The target was a TOBE domain-containing protein from Carnobacteriaceae: QEVYDYPANTFVGGFIGSPAMNFFDVTLDGRHITNGNGLTIEIPEGKLKTLREKGYGDNSKLTFGIRPEDIHSESIALSTYPGSIVNAKVVVSELLGAETMLYSQVGDFEFIARVDARDYHRPGEEIQLAFNMSKSHFFDPETTEVIR

The starting binder was an antibody Fv: VH: DVQLQESGPSLVKPSQTLSLTCSVTGDSKSSLWWSWIRKFPGNRLEYMGYVFGRGGTKYNPSLKSRISITRDTSKNQYYLDLNSVTTEDTATYYCANSFRGYWGQGTLVTVSA VL: DIVLTQSPATLSVTPGNSVSLSCRASQSVSNALHWYQQKSHESPRLLIKYATTLNSGIPSRFSGSGSGTDFTLSINSVETEDFGMYFCQQSNEWQWTFGGGTKLEIK

The predicted pose of the binder on its target:
């Protein structure tokens, strides 16, 4: 459980979970992270403070990690996380029992959202996805170690 | 500068298993989508199946009892196994991340006695 | 399976002229329709994704239009490097399928 919630590096985060954590190469810019290709997300104040205290400032490269279950499509999540909404295209949508895997793209970057089966979306559909940034993880891209 | 390269036998006998490897090089860590597609004589293309991320696979229903697509993330390699081949499986086989437009060069596999 | 019917089967064109290639789906595929080029002895090349989006690195003389069941690939001012096979492919519903192709050849 602790390894699941607090992975020490990108290798552990990438191995633990089914499906595994999504990773994005991003740049820190003020209060946001961006990949320059359609992903721009506001960083929670506490996480931003930690990044700055650890020496990561504007234009710093980061690896942003978030688990598929912490990305949501339902309307209440969109209203709950307005600073972290991503416009994505659904590439594949796969129903697995009570859950749907939304295999998605933002720009050229691929990621997975694990949503309730009732939040099924068709391939090719453009949707809004809310990222629960309280569950976000940041890693140094050279050392791969978590920044916390 | 992602590159894909298919490798494996060019000739397989009927009833045997066709096994192919796709080796991926370059900066492909963000790519989760890896598929096998084949082109028959006469220019007919068939999507055989894929493996996605660290998760599930999807197989062409016409092949589902015969096909397996697997991966070895430590080697950045993806594999196709097609059991019980017949001459009708003669085709050029491609590995691809088709949604990003990355394709291997293709490898012709002939099934012949 | 969704059948994609491409027409014409062969299209002869003089370089410099413009052409349109048709792909018709047996049922709606929304905008989940993609276009590929394949030249002799080469692998397929993704041109257009999701009906209208030009793939990175593809010349702007290529464009796509349509939705639902009727789709068109247009090539404005065909160049000699454009000759070859063109395929449409749908990803709206698994099993994903390709059209039979259109051969673009020099007149």
């Amino acid at each position: 459980q602790e390894v699941y919630d607090y992975p020490a590096n990108t290798f552990v985060g990438g191995f633990i979970g089914s499906p595994a954590m999504n990773f994005f190469d991003v740049t820190l810019d003020g209060r946001h992270i961006t990949n320059g290709n359609g992903l721009t997300i506001e960083i929670p104040e506490g996480k931003l403070k930690t990044l700055r205290e650890k020496g990561y400032g504007d234009n710093s490269k980061l690896t942003f990690g978030i688990r598929p279950e912490d990305i949501h499509s339902e309307s209440i999540a969109l209203s709950t996380y307005p600073g972290s909404i991503v416009n994505a295209k659904v590439v594949v949508s796969e129903l697995l029992g009570a859950e749907t895997m939304l295999y998605s793209q933002v720009g050229d970057f691929e990621f997975i959202a694990r949503v309730d089966a009732r939040d099924y979306h068709r391939p090719g559909e453009e949707i809004q996805l809310a990222f629960n940034m309280s569950k976000s993880h940041f890693f140094d891209p050279e050392t791969t170690e978590v920044i916390r | 500068d992602v590159q894909l390269q298919e490798s494996g036998p060019s000739l397989v006998k009927p009833s045997q298993t066709l096994s192919l490897t796709c080796s991926v090089t370059g900066d492909s860590k963000s790519s989760l989508w890896w598929s096998w597609i084949r082109k028959f004589p006469g220019n007919r293309l068939e999507y055989m199946g894929y493996v996605f991320g660290r998760g599930g696979t999807k197989y062409n229903p016409s092949l589902k009892s015969r096909i397996s697509i697997t991966r070895d993330t430590s080697k950045n390699q993806y594999y196709l196994d097609l059991n019980s081949v017949t001459t009708e499986d003669t085709a050029t086989y491609y590995c691809a991340n088709s949604f990003r437009g990355y394709w291997g060069q293709g490898t012709l596999v002939t099934v012949s006695a | 399976d969704i059948v994609l019917t491409q027409s014409p089967a062969t299209l002869s064109v003089t370089p410099g002229n413009s052409v349109s290639l048709s792909c018709r789906a047996s049922q709606s595929v929304s905008n989940a329709l993609h276009w590929y080029q394949q030249k002799s002895h080469e692998s397929p090349r993704l041109l257009i994704k999701y009906a209208t989006t030009l793939n990175s690195g593809i010349p702007s003389r290529f464009s796509g239009s349509g939705s639902g069941t009727d789709f068109t690939l247009s090539i404005n001012s065909v160049e000699t490097e454009d000759f070859g096979m063109y395929f449409c492919q749908q990803s709206n519903e698994w099993q994903w399928t390709f059209g039979g192709g259109t051969k673009l050849e020099i007149k």

The site centered on target strands carrying the hydrophobic Val91, Val92, Tyr103 and Ile112, alongside the charged Lys89, Glu94 and Glu110 and a loop residue, Asp108. Initially, heavy Leu32 lay against Glu110, Phe111 and Ile112, heavy Trp33 and Phe99 against Val91, and light Tyr50 against Lys89 and Gly124.

Binder residues are marked heavy or light, and unmarked ones belong to the target. Numbering is sequential along each chain. All structures and outcomes here were computed, and none was measured.

## Mutant 1

Light N31D was predicted to be severely damaging. Light Asn31 had only grazed Lys89 and Gly124, and the mutant could not be placed reliably on the target. Such faint contacts did not explain so large a loss.

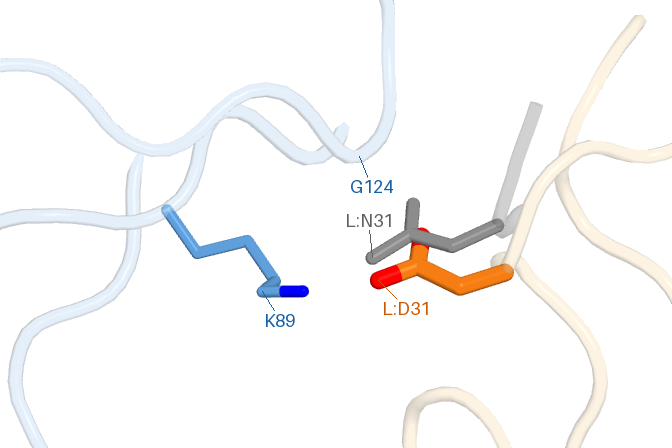
Light N31D beside target Lys89 and Gly124, with the old side chain gray, the new one orange and target residues blue. Here and below, any dashes link polar atoms that lie close in one sampled model; the description keeps to bonds found in a majority of the models.

## Mutant 2

With heavy K58E, predicted binding was greatly reduced. Heavy Lys58 had just reached Glu94, so reversing its charge may have caused repulsion, though no dependable pose emerged to check this. The starting sequence remained the working design.

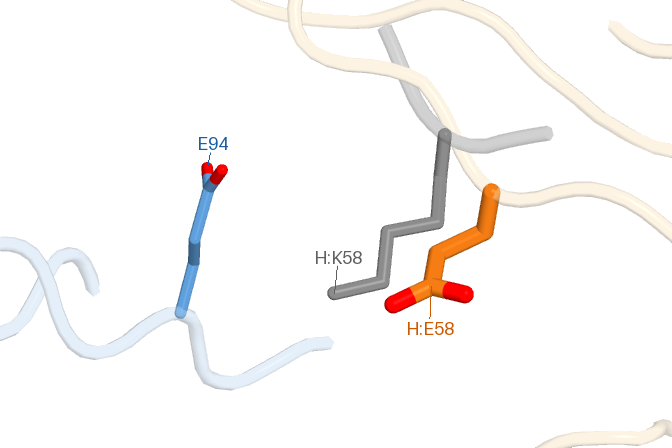
Heavy K58E near target Glu94.

## Mutant 3

Heavy S30N+W33F+F99L outperformed the start in silico and became the working design. In CDR-H1, heavy Phe33 rested on Val92, whereas the tryptophan had covered Val91 and made a backbone hydrogen bond to Glu110. Heavy Leu99 only brushed Val91, heavy Asn30 had no lasting contact, and heavy Arg100 gained a hydrogen bond to the Asp108 backbone. Smaller side chains may have let the loops settle, but no substitution was isolated.

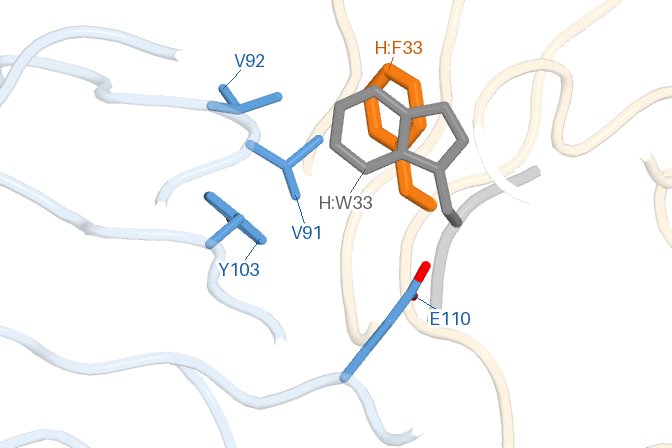
Heavy W33F with target Val91, Val92, Tyr103 and Glu110.

## Mutant 4

Heavy F52Y+G53S+G55D, all in CDR-H2, was predicted to be advantageous and was carried forward. Heavy Tyr52 kept an aromatic ring on Tyr103 and exchanged Val92 packing for a hydrogen bond to Glu94, a good use of tyrosine where hydrophobic surface meets an acid. Heavy Asp55 hydrogen-bonded to Ser18, and heavy Ser53 skimmed Tyr103 and Ile112. The backbones of heavy Asn30 and Phe33 also bonded to Glu110, while heavy Arg54 left Ala20. The gain belonged to the set as a whole.

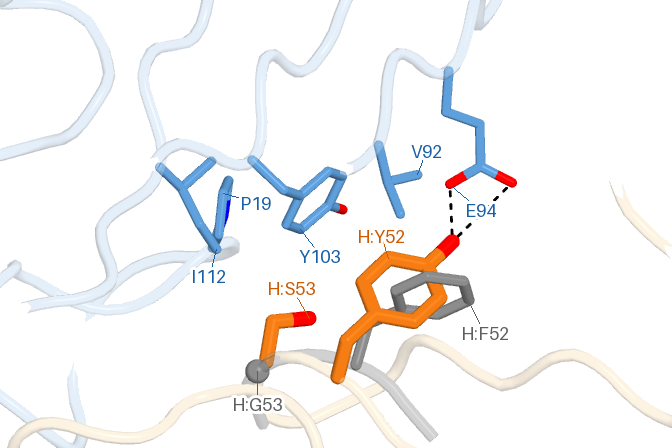
Heavy F52Y+G53S with target Val92, Glu94, Tyr103 and Ile112.

## Mutant 5

Heavy N30D + light Y50L+N92V underperformed badly in silico. Heavy Asn30 had engaged Phe109 and Glu110, light Tyr50 had covered Lys89 and Gly124, and light Asn92 had grazed Pro123. A new acid near Asp108 was one suspect, but without a trustworthy pose the cause stayed open.

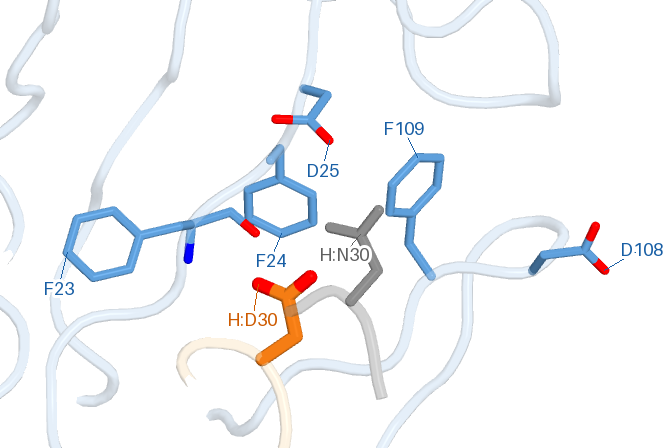
Heavy N30D with target Phe23, Asp25, Asp108 and Phe109.

## Mutant 6

Heavy L32Y+Y52R + light Y50L left predicted binding essentially unchanged and was not kept. Heavy Arg52 turned the Glu94 hydrogen bond into a salt bridge, heavy Tyr32 stayed on Phe111 and Ile112 while bonding to Asn22, and light Leu50 added Val91 and Pro123 contacts. Losses may have offset these gains: heavy Asn30 left Phe109, and heavy Phe33 lost its backbone bond to Glu110.

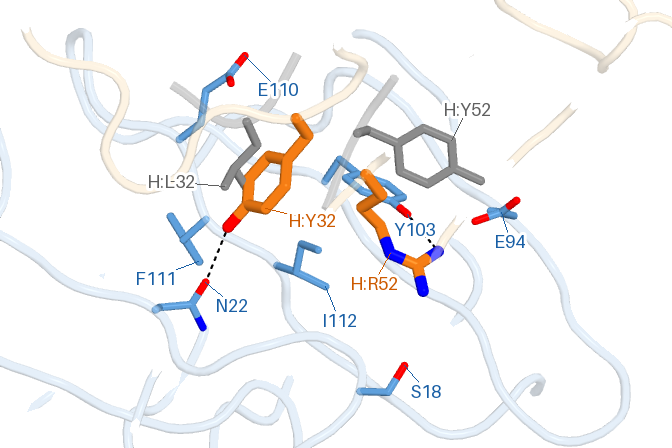
Heavy L32Y+Y52R with target Asn22, Glu94, Tyr103, Phe111 and Ile112.

## Mutant 7

Heavy K29R was predicted to be harmless. The arginine preserved the lysine's salt bridge to Asp25, as suits a swap that conserves charge. Extra packing against Phe23 brought no clear benefit, and the working design kept lysine.

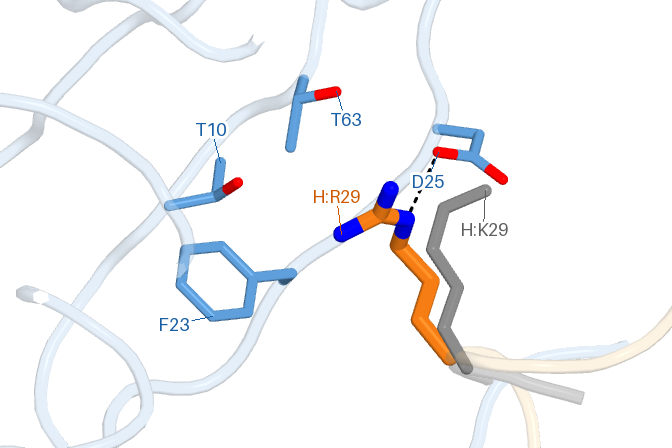
Heavy K29R with target Thr10, Phe23, Asp25 and Thr63.

## Mutant 8

Heavy R100H + light N31E+Y50L was predicted to be harmful. Heavy His100 still touched Glu110 but gave up the longer arginine's hold on Asp108. Light Glu31 lost the asparagine's hydrogen bond to the Gly124 backbone, and heavy Tyr52 lost its bond to Glu94. Since light Leu50 preserved the old packing, the missing polar contacts seemed the likelier cause.

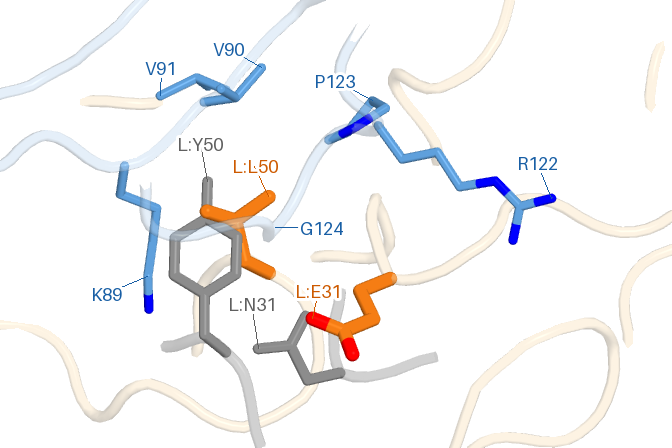
Light N31E+Y50L with target Lys89, Val91, Pro123 and Gly124.

## Mutant 9

With light N92Y alone, predicted binding was improved, and the substitution joined the working design. In CDR-L3, light Asn92 had scarcely reached Pro123, whereas the tyrosine both lay against Arg122 and hydrogen-bonded to it. The longer, aromatic side chain probably closed a gap to this target loop.

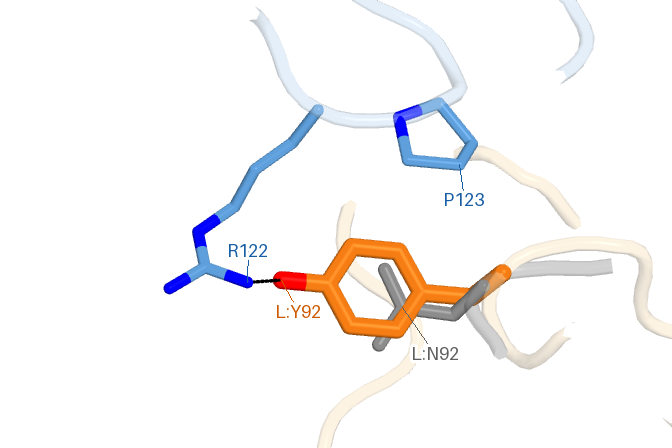
Light N92Y with target Arg122 and Pro123.

## Mutant 10

Heavy K29R + light V29I+S91N underperformed the updated working design in silico. Heavy Arg29 firmed up a faint Phe23 contact, light Asn91 gained a hydrogen bond to the Val91 backbone, and light position 29 stayed off the target. These contacts did not account for the decline.

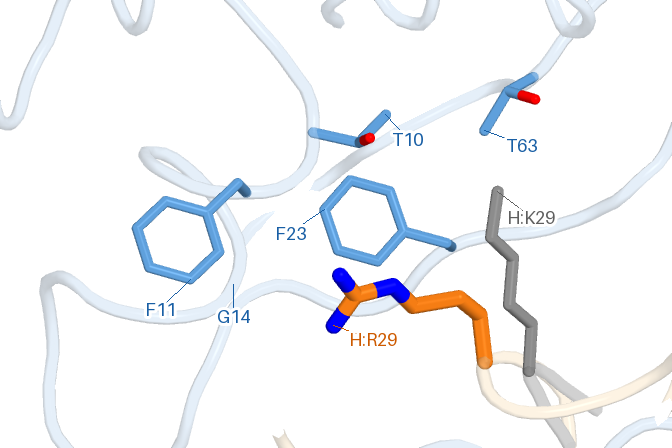
Heavy K29R with target Thr10, Phe11, Phe23 and Thr63.

## Mutant 11

Heavy L32W+Y50R+R100N was predicted to be highly damaging, and the antibody adopted a different pose. Heavy Arg50 formed a salt bridge with Glu94, where the tyrosine had merely grazed Val92. However, heavy Trp32 lacked the leucine's backbone bond to Glu110, and heavy Asn100 lost the arginine's contacts with Asp108 and Glu110. Extra bulk and a missing positive charge could both have contributed.

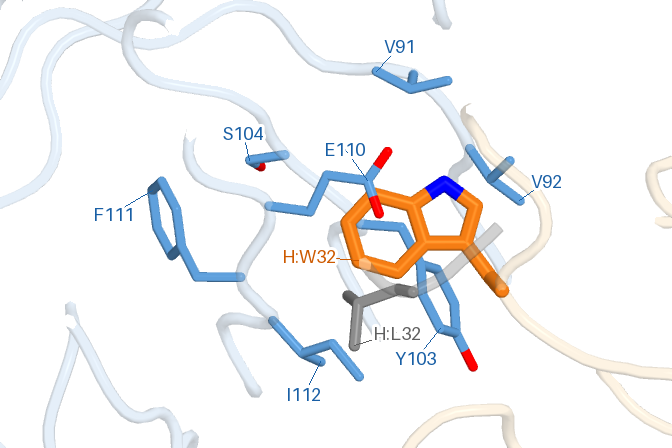
Heavy L32W with target Tyr103, Glu110, Phe111 and Ile112.

## Mutant 12

For heavy S31N+R54G+Y102S, predicted binding was sharply reduced. Heavy Arg54 had hydrogen-bonded to the backbones of Gly14, Phe15 and Gly17, and heavy Tyr102 to Asp108. Neither small replacement held on to the target. Heavy position 31 stayed marginal, so those two truncations were the more plausible cause.

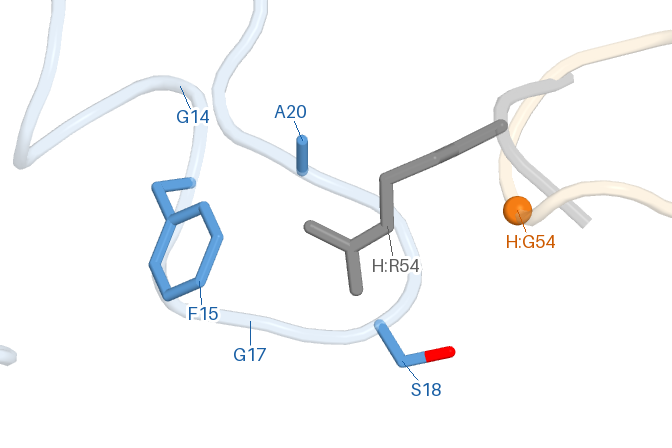
Heavy R54G with target Gly14, Phe15 and Gly17.

## Mutant 13

Light N31D, now made on the current working design, was again predicted to be very harmful. The aspartate gained a salt bridge to Lys89 but lost the bond to the Gly124 backbone, and heavy Arg54 lost its bond to Gly14. An amide can donate a hydrogen bond and a carboxylate cannot, yet that bond had been absent before mutant 1. A broader inference, that negative charge suited this position poorly, fitted both cases.

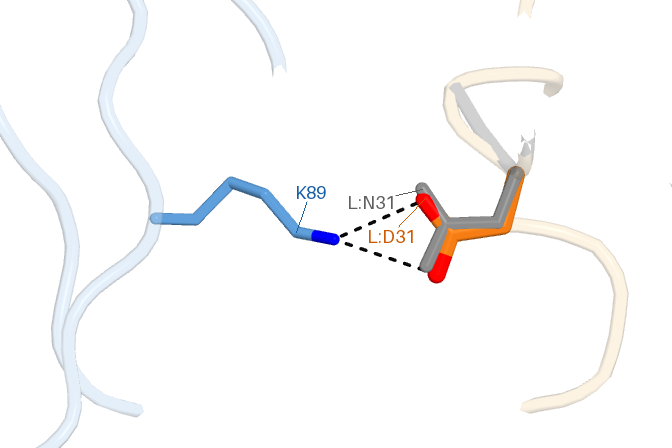
Light N31D near target Lys89, with the old binder overlaid on the new pose.

## Mutant 14

Heavy D27S+N97E+Y102K underperformed in silico. Heavy Asn97 had hydrogen-bonded to Glu110, and glutamate there put like charges side by side, probably at a cost. Heavy Lys102 lost the tyrosine's bond to Asp108 despite its complementary charge, and heavy Phe33 lost its Val91 packing and Glu110 bond. Heavy position 27 had no steady contact either way.

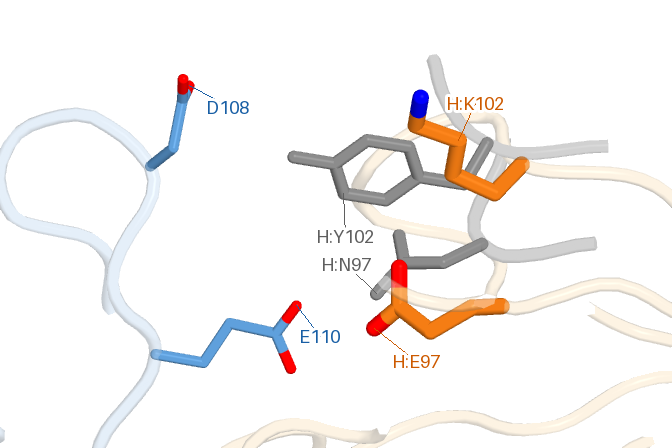
Heavy N97E+Y102K with target Asp108 and Glu110.

## Mutant 15

Heavy K29R + light N31D+E93D was predicted to be strongly damaging. Heavy Arg29 reached Thr10 and Phe23, and light position 93 remained out of contact. Light Asp31 again traded Gly124 for Lys89, and its behavior as a single substitution made it the leading suspect.

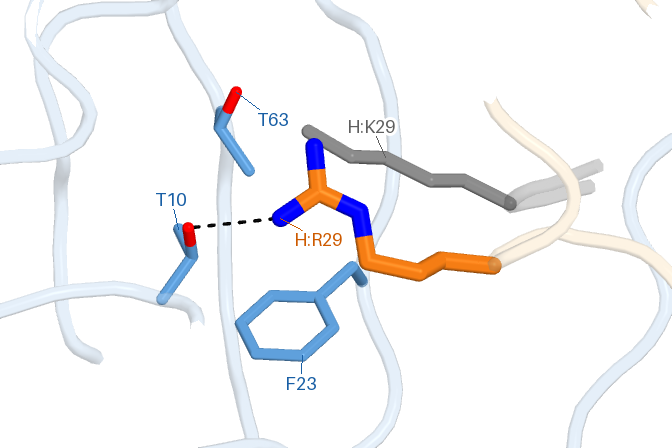
Heavy K29R with target Thr10, Phe23 and Thr63.

## Mutant 16

With heavy S31A + light N31D+Y50G, predicted binding was much reduced. This time light Asp31 sat near the like-charged Glu126, while light Gly50 lost the packing on Lys89 and Gly124. Heavy Ala31 remained peripheral, but heavy Arg54 lost its bonds to the target backbone. Repulsion and lost contacts probably acted together.

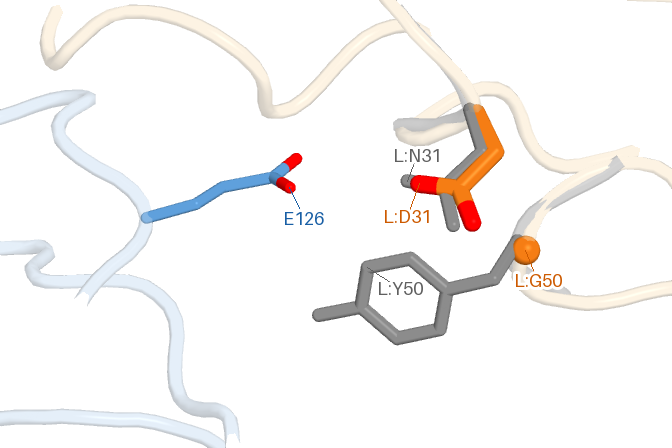
Light N31D+Y50G with target Glu126, the old binder overlaid on the new pose.

## The resulting design

Mutant 9 was the overall best and far outperformed the start in silico, with a confidently predicted interface. It carried heavy S30N+W33F+F52Y+G53S+G55D+F99L + light N92Y.

Its sequence was: VH: DVQLQESGPSLVKPSQTLSLTCSVTGDSKNSLFWSWIRKFPGNRLEYMGYVYSRDGTKYNPSLKSRISITRDTSKNQYYLDLNSVTTEDTATYYCANSLRGYWGQGTLVTVSA VL: DIVLTQSPATLSVTPGNSVSLSCRASQSVSNALHWYQQKSHESPRLLIKYATTLNSGIPSRFSGSGSGTDFTLSINSVETEDFGMYFCQQSYEWQWTFGGGTKLEIK

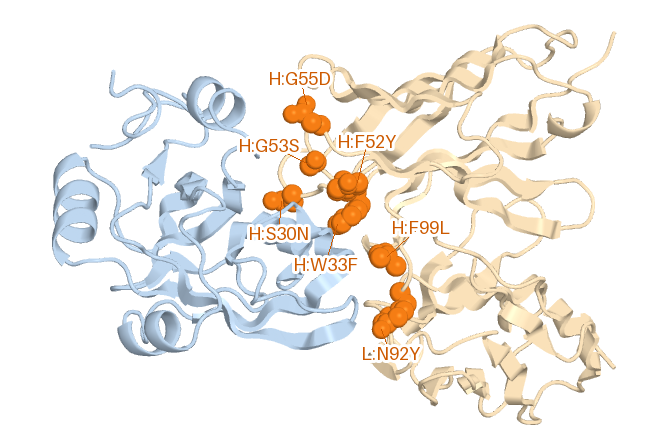
The whole final complex, with the target pale blue, the binder pale orange and side chains that differ from the start as orange spheres.

At the center, the predictions favored hydrophobic side chains on the target's strands, here heavy Leu32 and Phe33 and light Trp96, with the CDR-H1 backbone and heavy Asn97 bonding to Glu110. Heavy position 52 suited a residue that could cover Tyr103 and donate a hydrogen bond to Glu94, as tyrosine did, and arginine in one combination.

Around that center, they favored heavy Arg54 against the Gly14 to Gly17 backbone, heavy Arg100 and Tyr102 at Asp108, a neutral amide at light 31, a sizeable side chain at light 50, and tyrosine at light 92 for Arg122.

They disfavored acids at light 31 and heavy 58 and, less certainly because the substitutions came in groups, acids at heavy 30 and 97 or shortened side chains at heavy 54, 100 and 102. New salt bridges did not improve predicted binding when existing backbone hydrogen bonds were lost along the way.